# Substitutions in a nanobody against a SnoaL-like polyketide cyclase

The target was a SnoaL-like polyketide cyclase from Halomonas.

Target sequence: MHSENSSFDLYHPGATVNIPGGDSINGHGDIDRFCLGYLASFPDADFRVEHLIINRDPGQPVRLAMRWTMRATHGGWGHFGAPTGAPFYIMGLSHAHMVDGRVTQEWITVDEVAVWKQLLAHEVARDA

Starting nanobody, numbered sequentially rather than by an antibody scheme: QVQLQESGGGLVQAGGSLRLSCAASGTTISNNPMGWYRQAPGKERELVASIAIDDYTKYADSVKGRFTISRDNAKNTVYLQMNSLKPEDTAVYYCAVYRFFGLLGRGLVNYWGQGTQVTVSS

All structures and effects on binding were predicted by computer, not measured.

## Design 1: Tyr56→Phe and Asn110→Gln

In the starting nanobody, Tyr56 of CDR2 rested on the target loop at Asp100 and Gly101, while Asn110 of CDR3 grazed target Phe47. The calculation favored the pair of substitutions, and this design became the parent.

Phe56 kept the same partners without the hydroxyl. Gln110 formed hydrogen bonds to target Asp46 and the Phe47 backbone, probably because its extra methylene brought the amide within reach. Elsewhere, binder Asn31 gained a hydrogen bond to the backbone of target Val49, and binder Ile53 let go of target Ile54 and Arg56. Neither substitution could be credited alone.

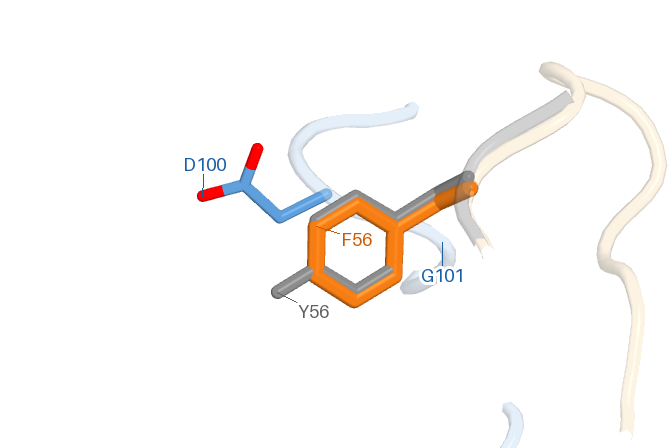
Tyr56→Phe beside target Asp100 and Gly101, with the old side chain gray, the new one orange and target residues blue. Dashes in these pictures mark polar contacts in a single prediction; the discussion ignores those that don't recur across predictions.

## Design 2: Phe56→Tyr and Gln110→Phe

Phe56, lying against target Asp100 and Gly101, regained its hydroxyl, and a ring replaced the Gln110 amide that bonded to target Asp46 and Phe47. The design ranked lower than the parent and was dropped.

Tyr56 held the same loop, but Phe110 found no stable partner, and neighboring Tyr111 lost its hydrogen bond to target Asp46. A phenyl ring cannot replace an amide's hydrogen bonds, which may explain the decline, although position 56 changed too.

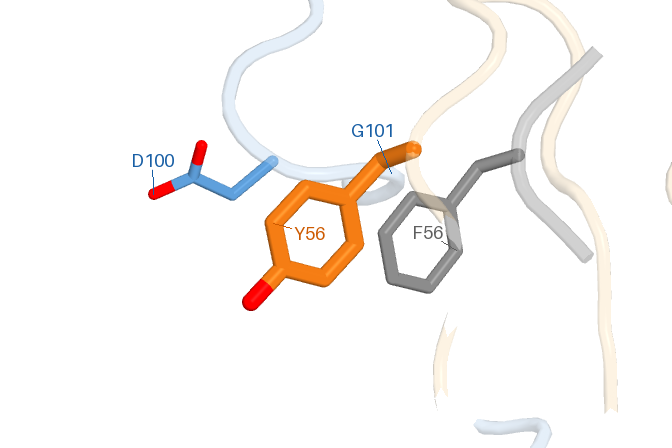
Phe56→Tyr next to target Asp100 and Gly101.

## Design 3: Ser30→Tyr

Ser30, in CDR1, made only glancing contact with target Leu52. Tyrosine here was disfavored by the calculation, so serine stayed.

Despite its size, the ring also just brushed Leu52. The contacts did not explain the lower rank.

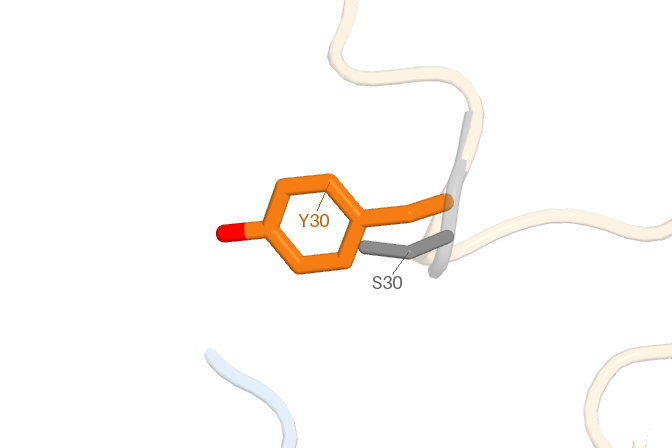
Ser30→Tyr, with no target residue near enough to be drawn.

## Design 4: Lys58→Arg

Lys58 of CDR2 sat near target Arg102, another positive charge. With arginine in its place the design ranked higher and became the parent.

The like charges remained close, but Arg58 lay against Arg102 and hydrogen-bonded to the backbone of target Asp100. Arginine's flat guanidinium group can both stack and donate hydrogen bonds, and these additions plausibly offset the repulsion.

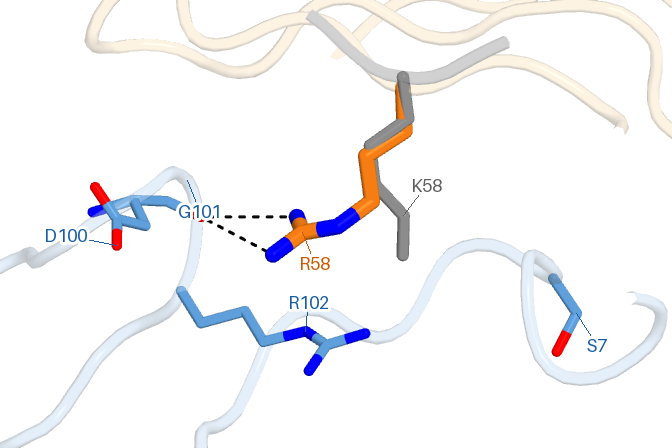
Lys58→Arg among target Ser7, Asp100, Gly101 and Arg102.

## Design 5: Phe56→Tyr and Arg58→Asn

Both CDR2 residues met the same stretch of target, Phe56 at Asp100 and Gly101, and Arg58 at Asp100 and Arg102. The calculation disfavored the combination, leaving the parent unchanged.

Tyr56 preserved the ring's contacts, whereas Asn58 had no lasting contact. Asparagine was probably too short to span the gap, though a cost from the added hydroxyl could not be excluded.

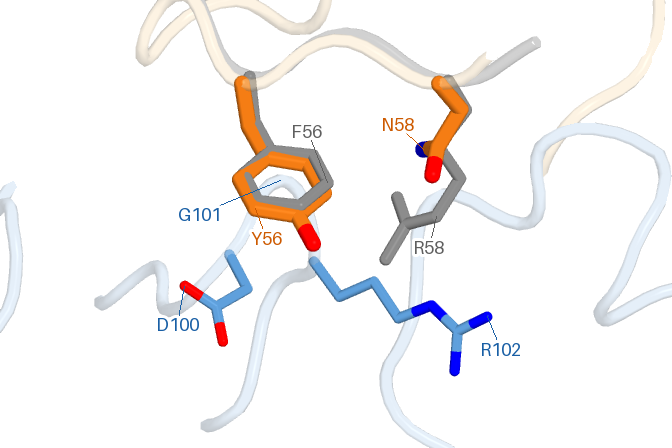
Phe56→Tyr and Arg58→Asn facing target Asp100, Gly101 and Arg102.

## Design 6: Tyr98→Leu and Arg99→Gln

In CDR3, Tyr98 leaned on target Phe8, and Arg99 lightly touched target Leu10, Leu39 and Ala45. This design ranked lower and was set aside.

Leu98 made no persistent contact, and Gln99 only skimmed target Phe47. The nanobody shifted, with its Pro33 leaving target Phe8 and its Asn31 leaving target Val49. Contacts gained elsewhere apparently did not compensate, but either substitution could have driven the movement.

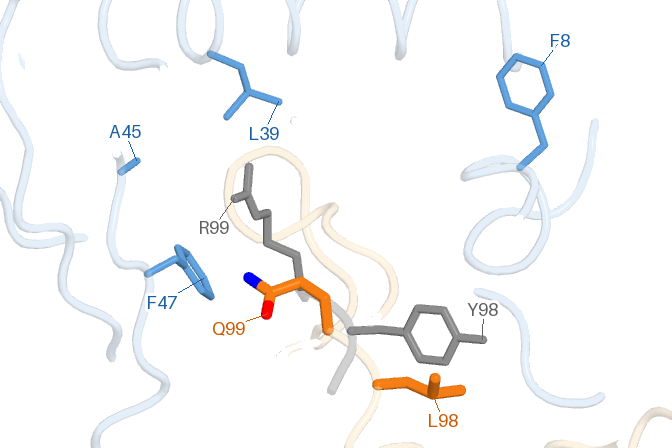
Tyr98→Leu and Arg99→Gln with target Phe8, Leu39, Ala45 and Phe47.

## Design 7: Tyr98→Thr

Tyr98 alone was replaced, removing its ring from target Phe8. The ranking was essentially unchanged, and the parent was retained.

Thr98 and binder Pro33 both picked up target Leu10, while binder Gln110 gained a hydrogen bond to the backbone of target Ala45. These contacts may have balanced the loss. In the model, position 98 did not require an aromatic ring.

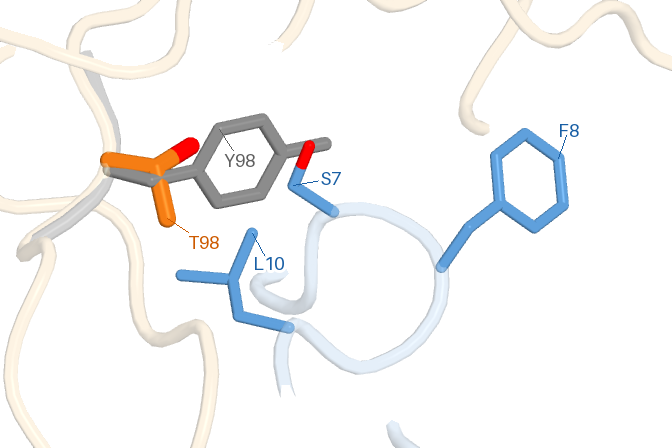
Tyr98→Thr near target Ser7, Phe8 and Leu10.

## Design 8: Tyr98→Phe

This substitution took only the hydroxyl from the ring that met target Phe8. It was neither favored nor disfavored, and Tyr98 stayed.

Phe98 still rested against Phe8, suggesting that the hydroxyl contributed little.

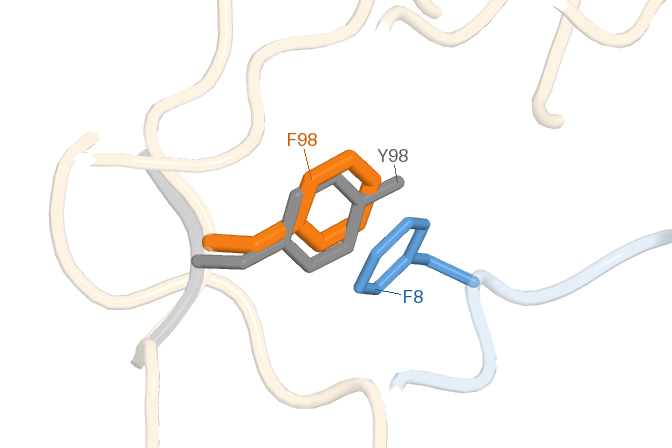
Tyr98→Phe beside target Phe8.

## Design 9: Ala52→Phe and Phe56→Ile

Within CDR2, the small Ala52 touched target Gly101, and Phe56 covered target Asp100 and Gly101. The design ranked far lower, and neither substitution was kept.

Both new side chains lay away from that loop, against target Met98, and Phe52 also reached target Leu10. The nanobody was repositioned, and its Pro33, Ile53 and Asp54 lost target Phe8, Leu64 and Val62, respectively. A bulky ring in an alanine's space may have forced the move, although losing the ring at position 56 could also have mattered.

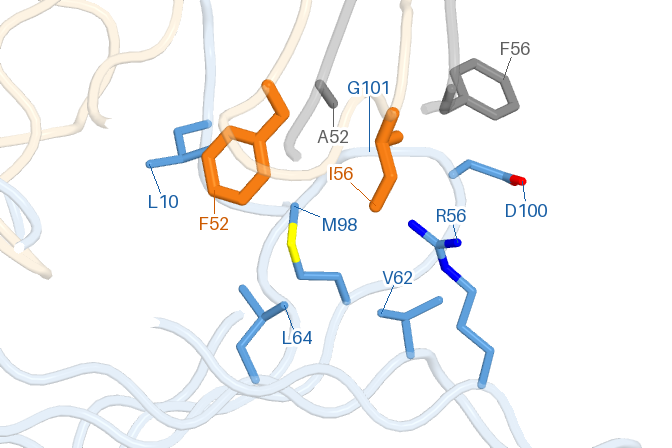
Ala52→Phe and Phe56→Ile amid target residues including Leu10, Met98, Asp100 and Gly101.

## Design 10: Leu103→Gly

Leu103 of CDR3 nestled against target Phe34, Tyr38 and Val110, and glycine removed its side chain entirely. The result ranked about level with the parent, which was kept.

The Gly103 backbone hydrogen-bonded to target Tyr11 and Glu106, while binder Leu104 lost contact with target Leu39, Ala45 and Met70. Glycine's flexibility may have let the loop exchange nonpolar contacts for polar ones of similar value.

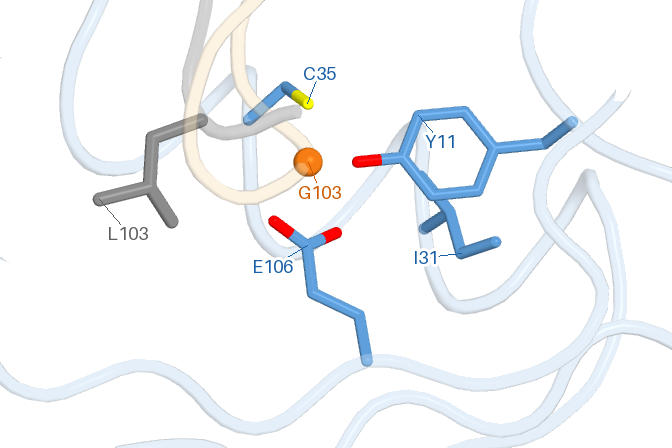
Leu103→Gly, with the old binder laid onto the new pose, near target Tyr11, Ile31, Cys35 and Glu106.

## Design 11: Gly105→Arg

Gly105, also in CDR3, had only faint contact with target Cys35 and Leu39. Arginine was disfavored by the calculation and was not carried forward.

Arg105 settled against target Tyr11, but the nanobody moved. Although some new contacts formed, binder Asn31 lost target Val49, and the backbone of binder Asp54 lost its hydrogen bond to target Arg56. The long side chain probably could not fit without disturbing the other loops.

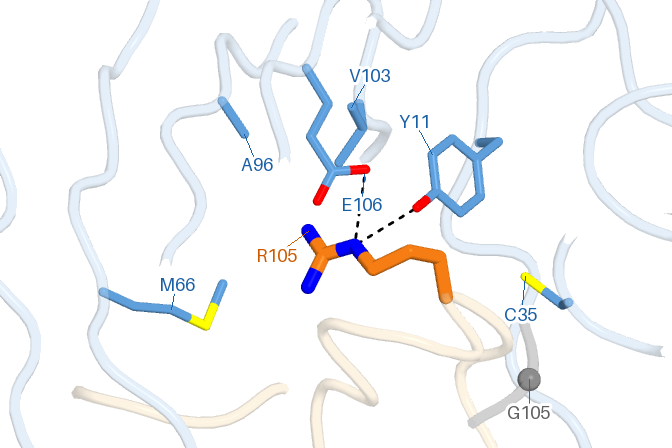
Gly105→Arg, with the old binder laid onto the new pose, among target residues including Tyr11, Cys35, Met66 and Glu106.

## Design 12: Asn31→Tyr

Asn31 of CDR1 touched target Val49 and Leu52 and hydrogen-bonded to the Val49 backbone. Tyrosine ranked higher, making this design the parent.

Tyr31 gave up the hydrogen bond but lay along the target strand, across Val49, Glu50, His51 and Leu52. Broad coverage by a flat ring seemed to be worth more here than the amide's polar contact.

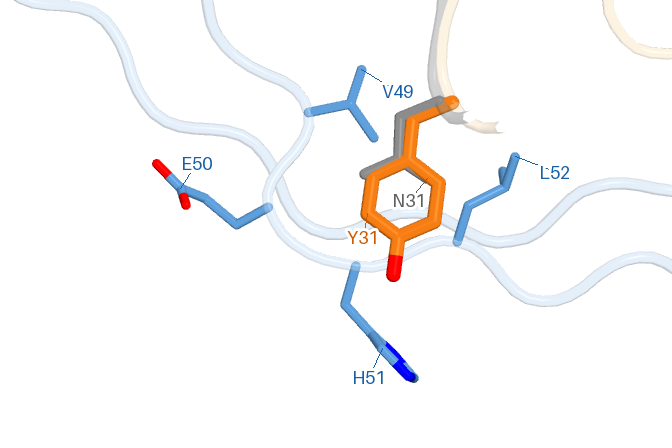
Asn31→Tyr alongside target Val49, Glu50, His51 and Leu52.

## Design 13: Tyr31→Asp and Asp54→Asn

Tyr31 covered target Val49 through Leu52, while Asp54 of CDR2 contacted target Val62 and Met98 and hydrogen-bonded to the Gly101 backbone. The calculation strongly disfavored this pair, and the parent stood.

The model could not place the nanobody reliably, so no new contacts could be read. Asp31 lacked the ring and might have been repelled by target Glu50, while Asn54 removed a charge from CDR2. Either explanation remained conjecture.

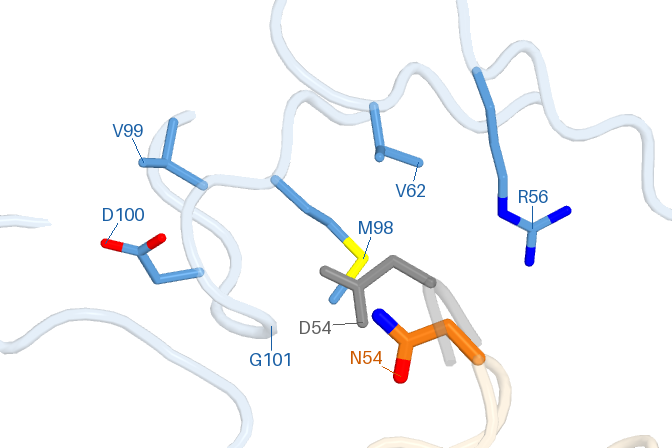
Asp54→Asn with target residues including Arg56, Val62, Met98 and Gly101.

## Design 14: Tyr31→Asn and Arg58→Asn

Asparagine replaced both Tyr31, on the target's Val49 to Leu52 strand, and Arg58, at target Asp100 and Arg102. Ranking far lower than the parent, the design was discarded.

Asn31 recovered its hydrogen bond to Val49 but missed Glu50 and His51, and Asn58 again had no stable partner. Contacts also slipped in CDR3, including the backbone pairing of binder Arg106 with target Leu10. Tyr31 and Arg58 had each been favored singly, so both losses probably contributed.

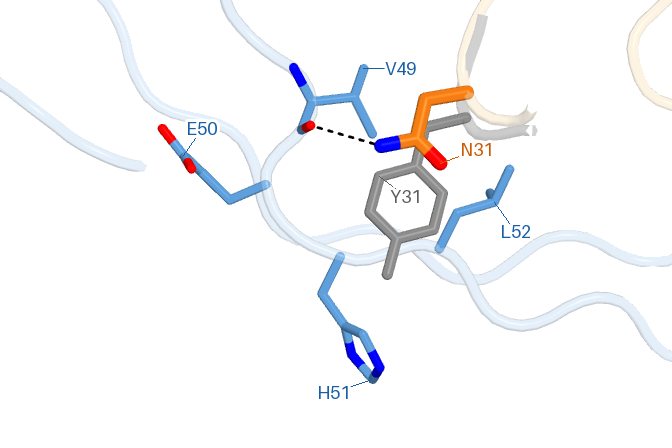
Tyr31→Asn by target Val49, Glu50, His51 and Leu52.

## Design 15: Leu104→Val

Leu104 of CDR3 sat against target Tyr38, Leu39 and Ala45. Shortening it to valine made little difference to the ranking, and leucine was retained.

Val104 kept Leu39 and exchanged the other partners for target Phe47. This largely nonpolar patch appeared to accept either branched side chain.

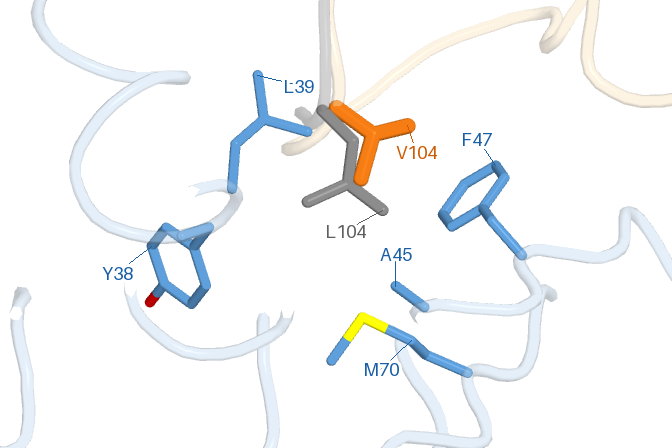
Leu104→Val among target Tyr38, Leu39, Ala45, Phe47 and Met70.

## Design 16: Tyr59→Gln and Phe101→Val

Tyr59 of CDR2 had no consistent target contact, whereas Phe101 of CDR3 met target Phe47, Trp68, Ser94, Glu106 and Ile108. The calculation showed no clear preference, so the parent remained.

Gln59 just reached target Asn5, and Val101 kept only Phe47 and Trp68. Nonpolar contact with those aromatic residues may have been sufficient, though opposing effects of the two substitutions could not be ruled out.

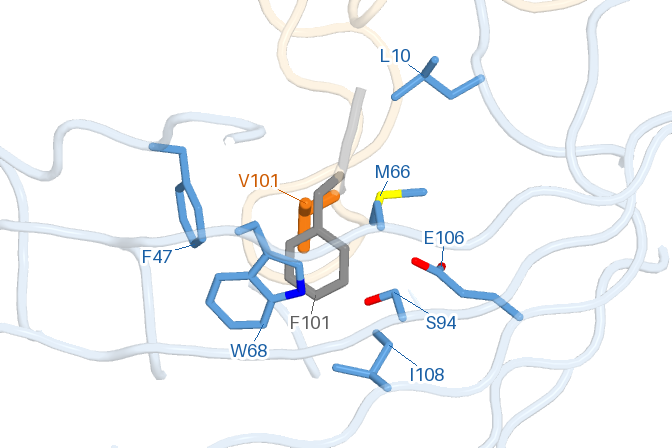
Phe101→Val with target residues including Phe47, Trp68, Ser94, Glu106 and Ile108.

## Design 17: Tyr31→His and Gly102→Ala

Tyr31 spanned target Val49 to Leu52, and Gly102 of CDR3 brushed target Leu10, Tyr11 and Cys35. This design ranked on a par with the parent and did not replace it.

His31 lay against target Val49, His51 and Leu52 and hydrogen-bonded to the Val49 backbone. Ala102 only grazed target Cys35, Glu106 and Ile108. Histidine plausibly made up for its smaller ring with that hydrogen bond, although it was not tested alone.

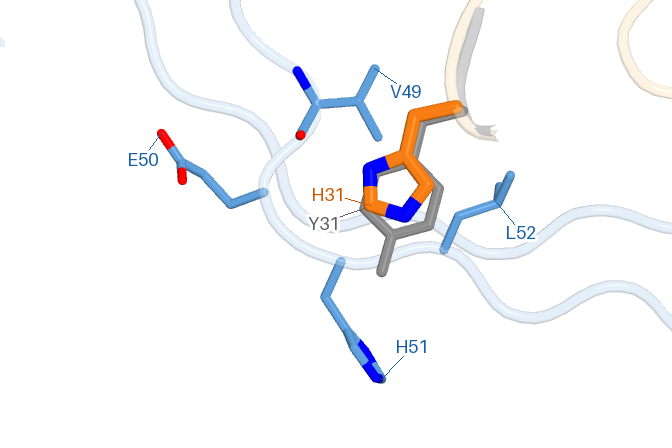
Tyr31→His against target Val49, Glu50, His51 and Leu52.

## The final design

Design 12 was the best overall, carrying Asn31→Tyr, Tyr56→Phe, Lys58→Arg and Asn110→Gln. It ranked far higher than the starting nanobody, and its interface was predicted with confidence.

Final sequence: QVQLQESGGGLVQAGGSLRLSCAASGTTISYNPMGWYRQAPGKERELVASIAIDDFTRYADSVKGRFTISRDNAKNTVYLQMNSLKPEDTAVYYCAVYRFFGLLGRGLVQYWGQGTQVTVSS

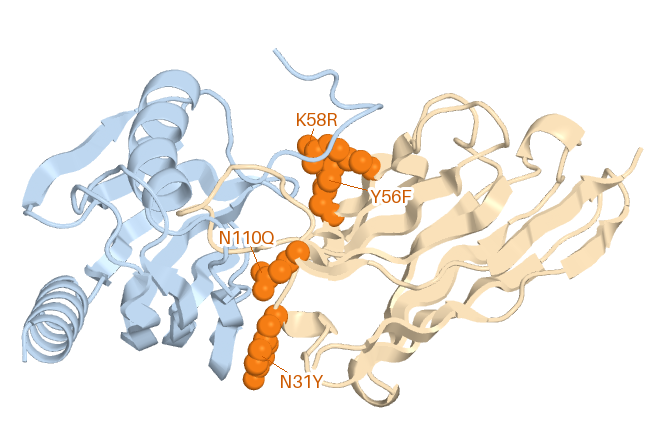
The final complex, with the target pale blue, the nanobody pale orange and side chains that differ from the start as orange spheres.

## What this target wants from a binder

The predictions favored a flat ring at binder position 31, along the target strand from Val49 to Leu52, and arginine at position 58, reaching target Asp100 and Arg102. Single substitutions supported both choices. Phe56 on the target's Asp100–Gly101 loop and Gln110 bonding to target Asp46 and Phe47 were favored as a pair.

CDR3 supplied much of the modelled nonpolar contact. Its Phe100 met target Leu10, Leu64, Met66 and Val103, with binder Phe101, Leu103 and Leu104 alongside. Salt bridges joined binder Asp55 to target Arg56, and binder Arg106 to target Asp9 and Asp32. Binder positions 55, 100 and 106 were never varied, so their importance was inferred from contacts alone. Positions 98, 101, 103 and 104 accepted certain smaller residues without gain.

The calculation disfavored bulky replacements for binder Ser30 and Gly105. It also disfavored paired substitutions that included Phe52, Asn58, Phe110, Leu98 with Gln99, or Asp31 with Asn54. Overall, the predictions favored side chains that reached nearby target surface while leaving the nanobody seated as before.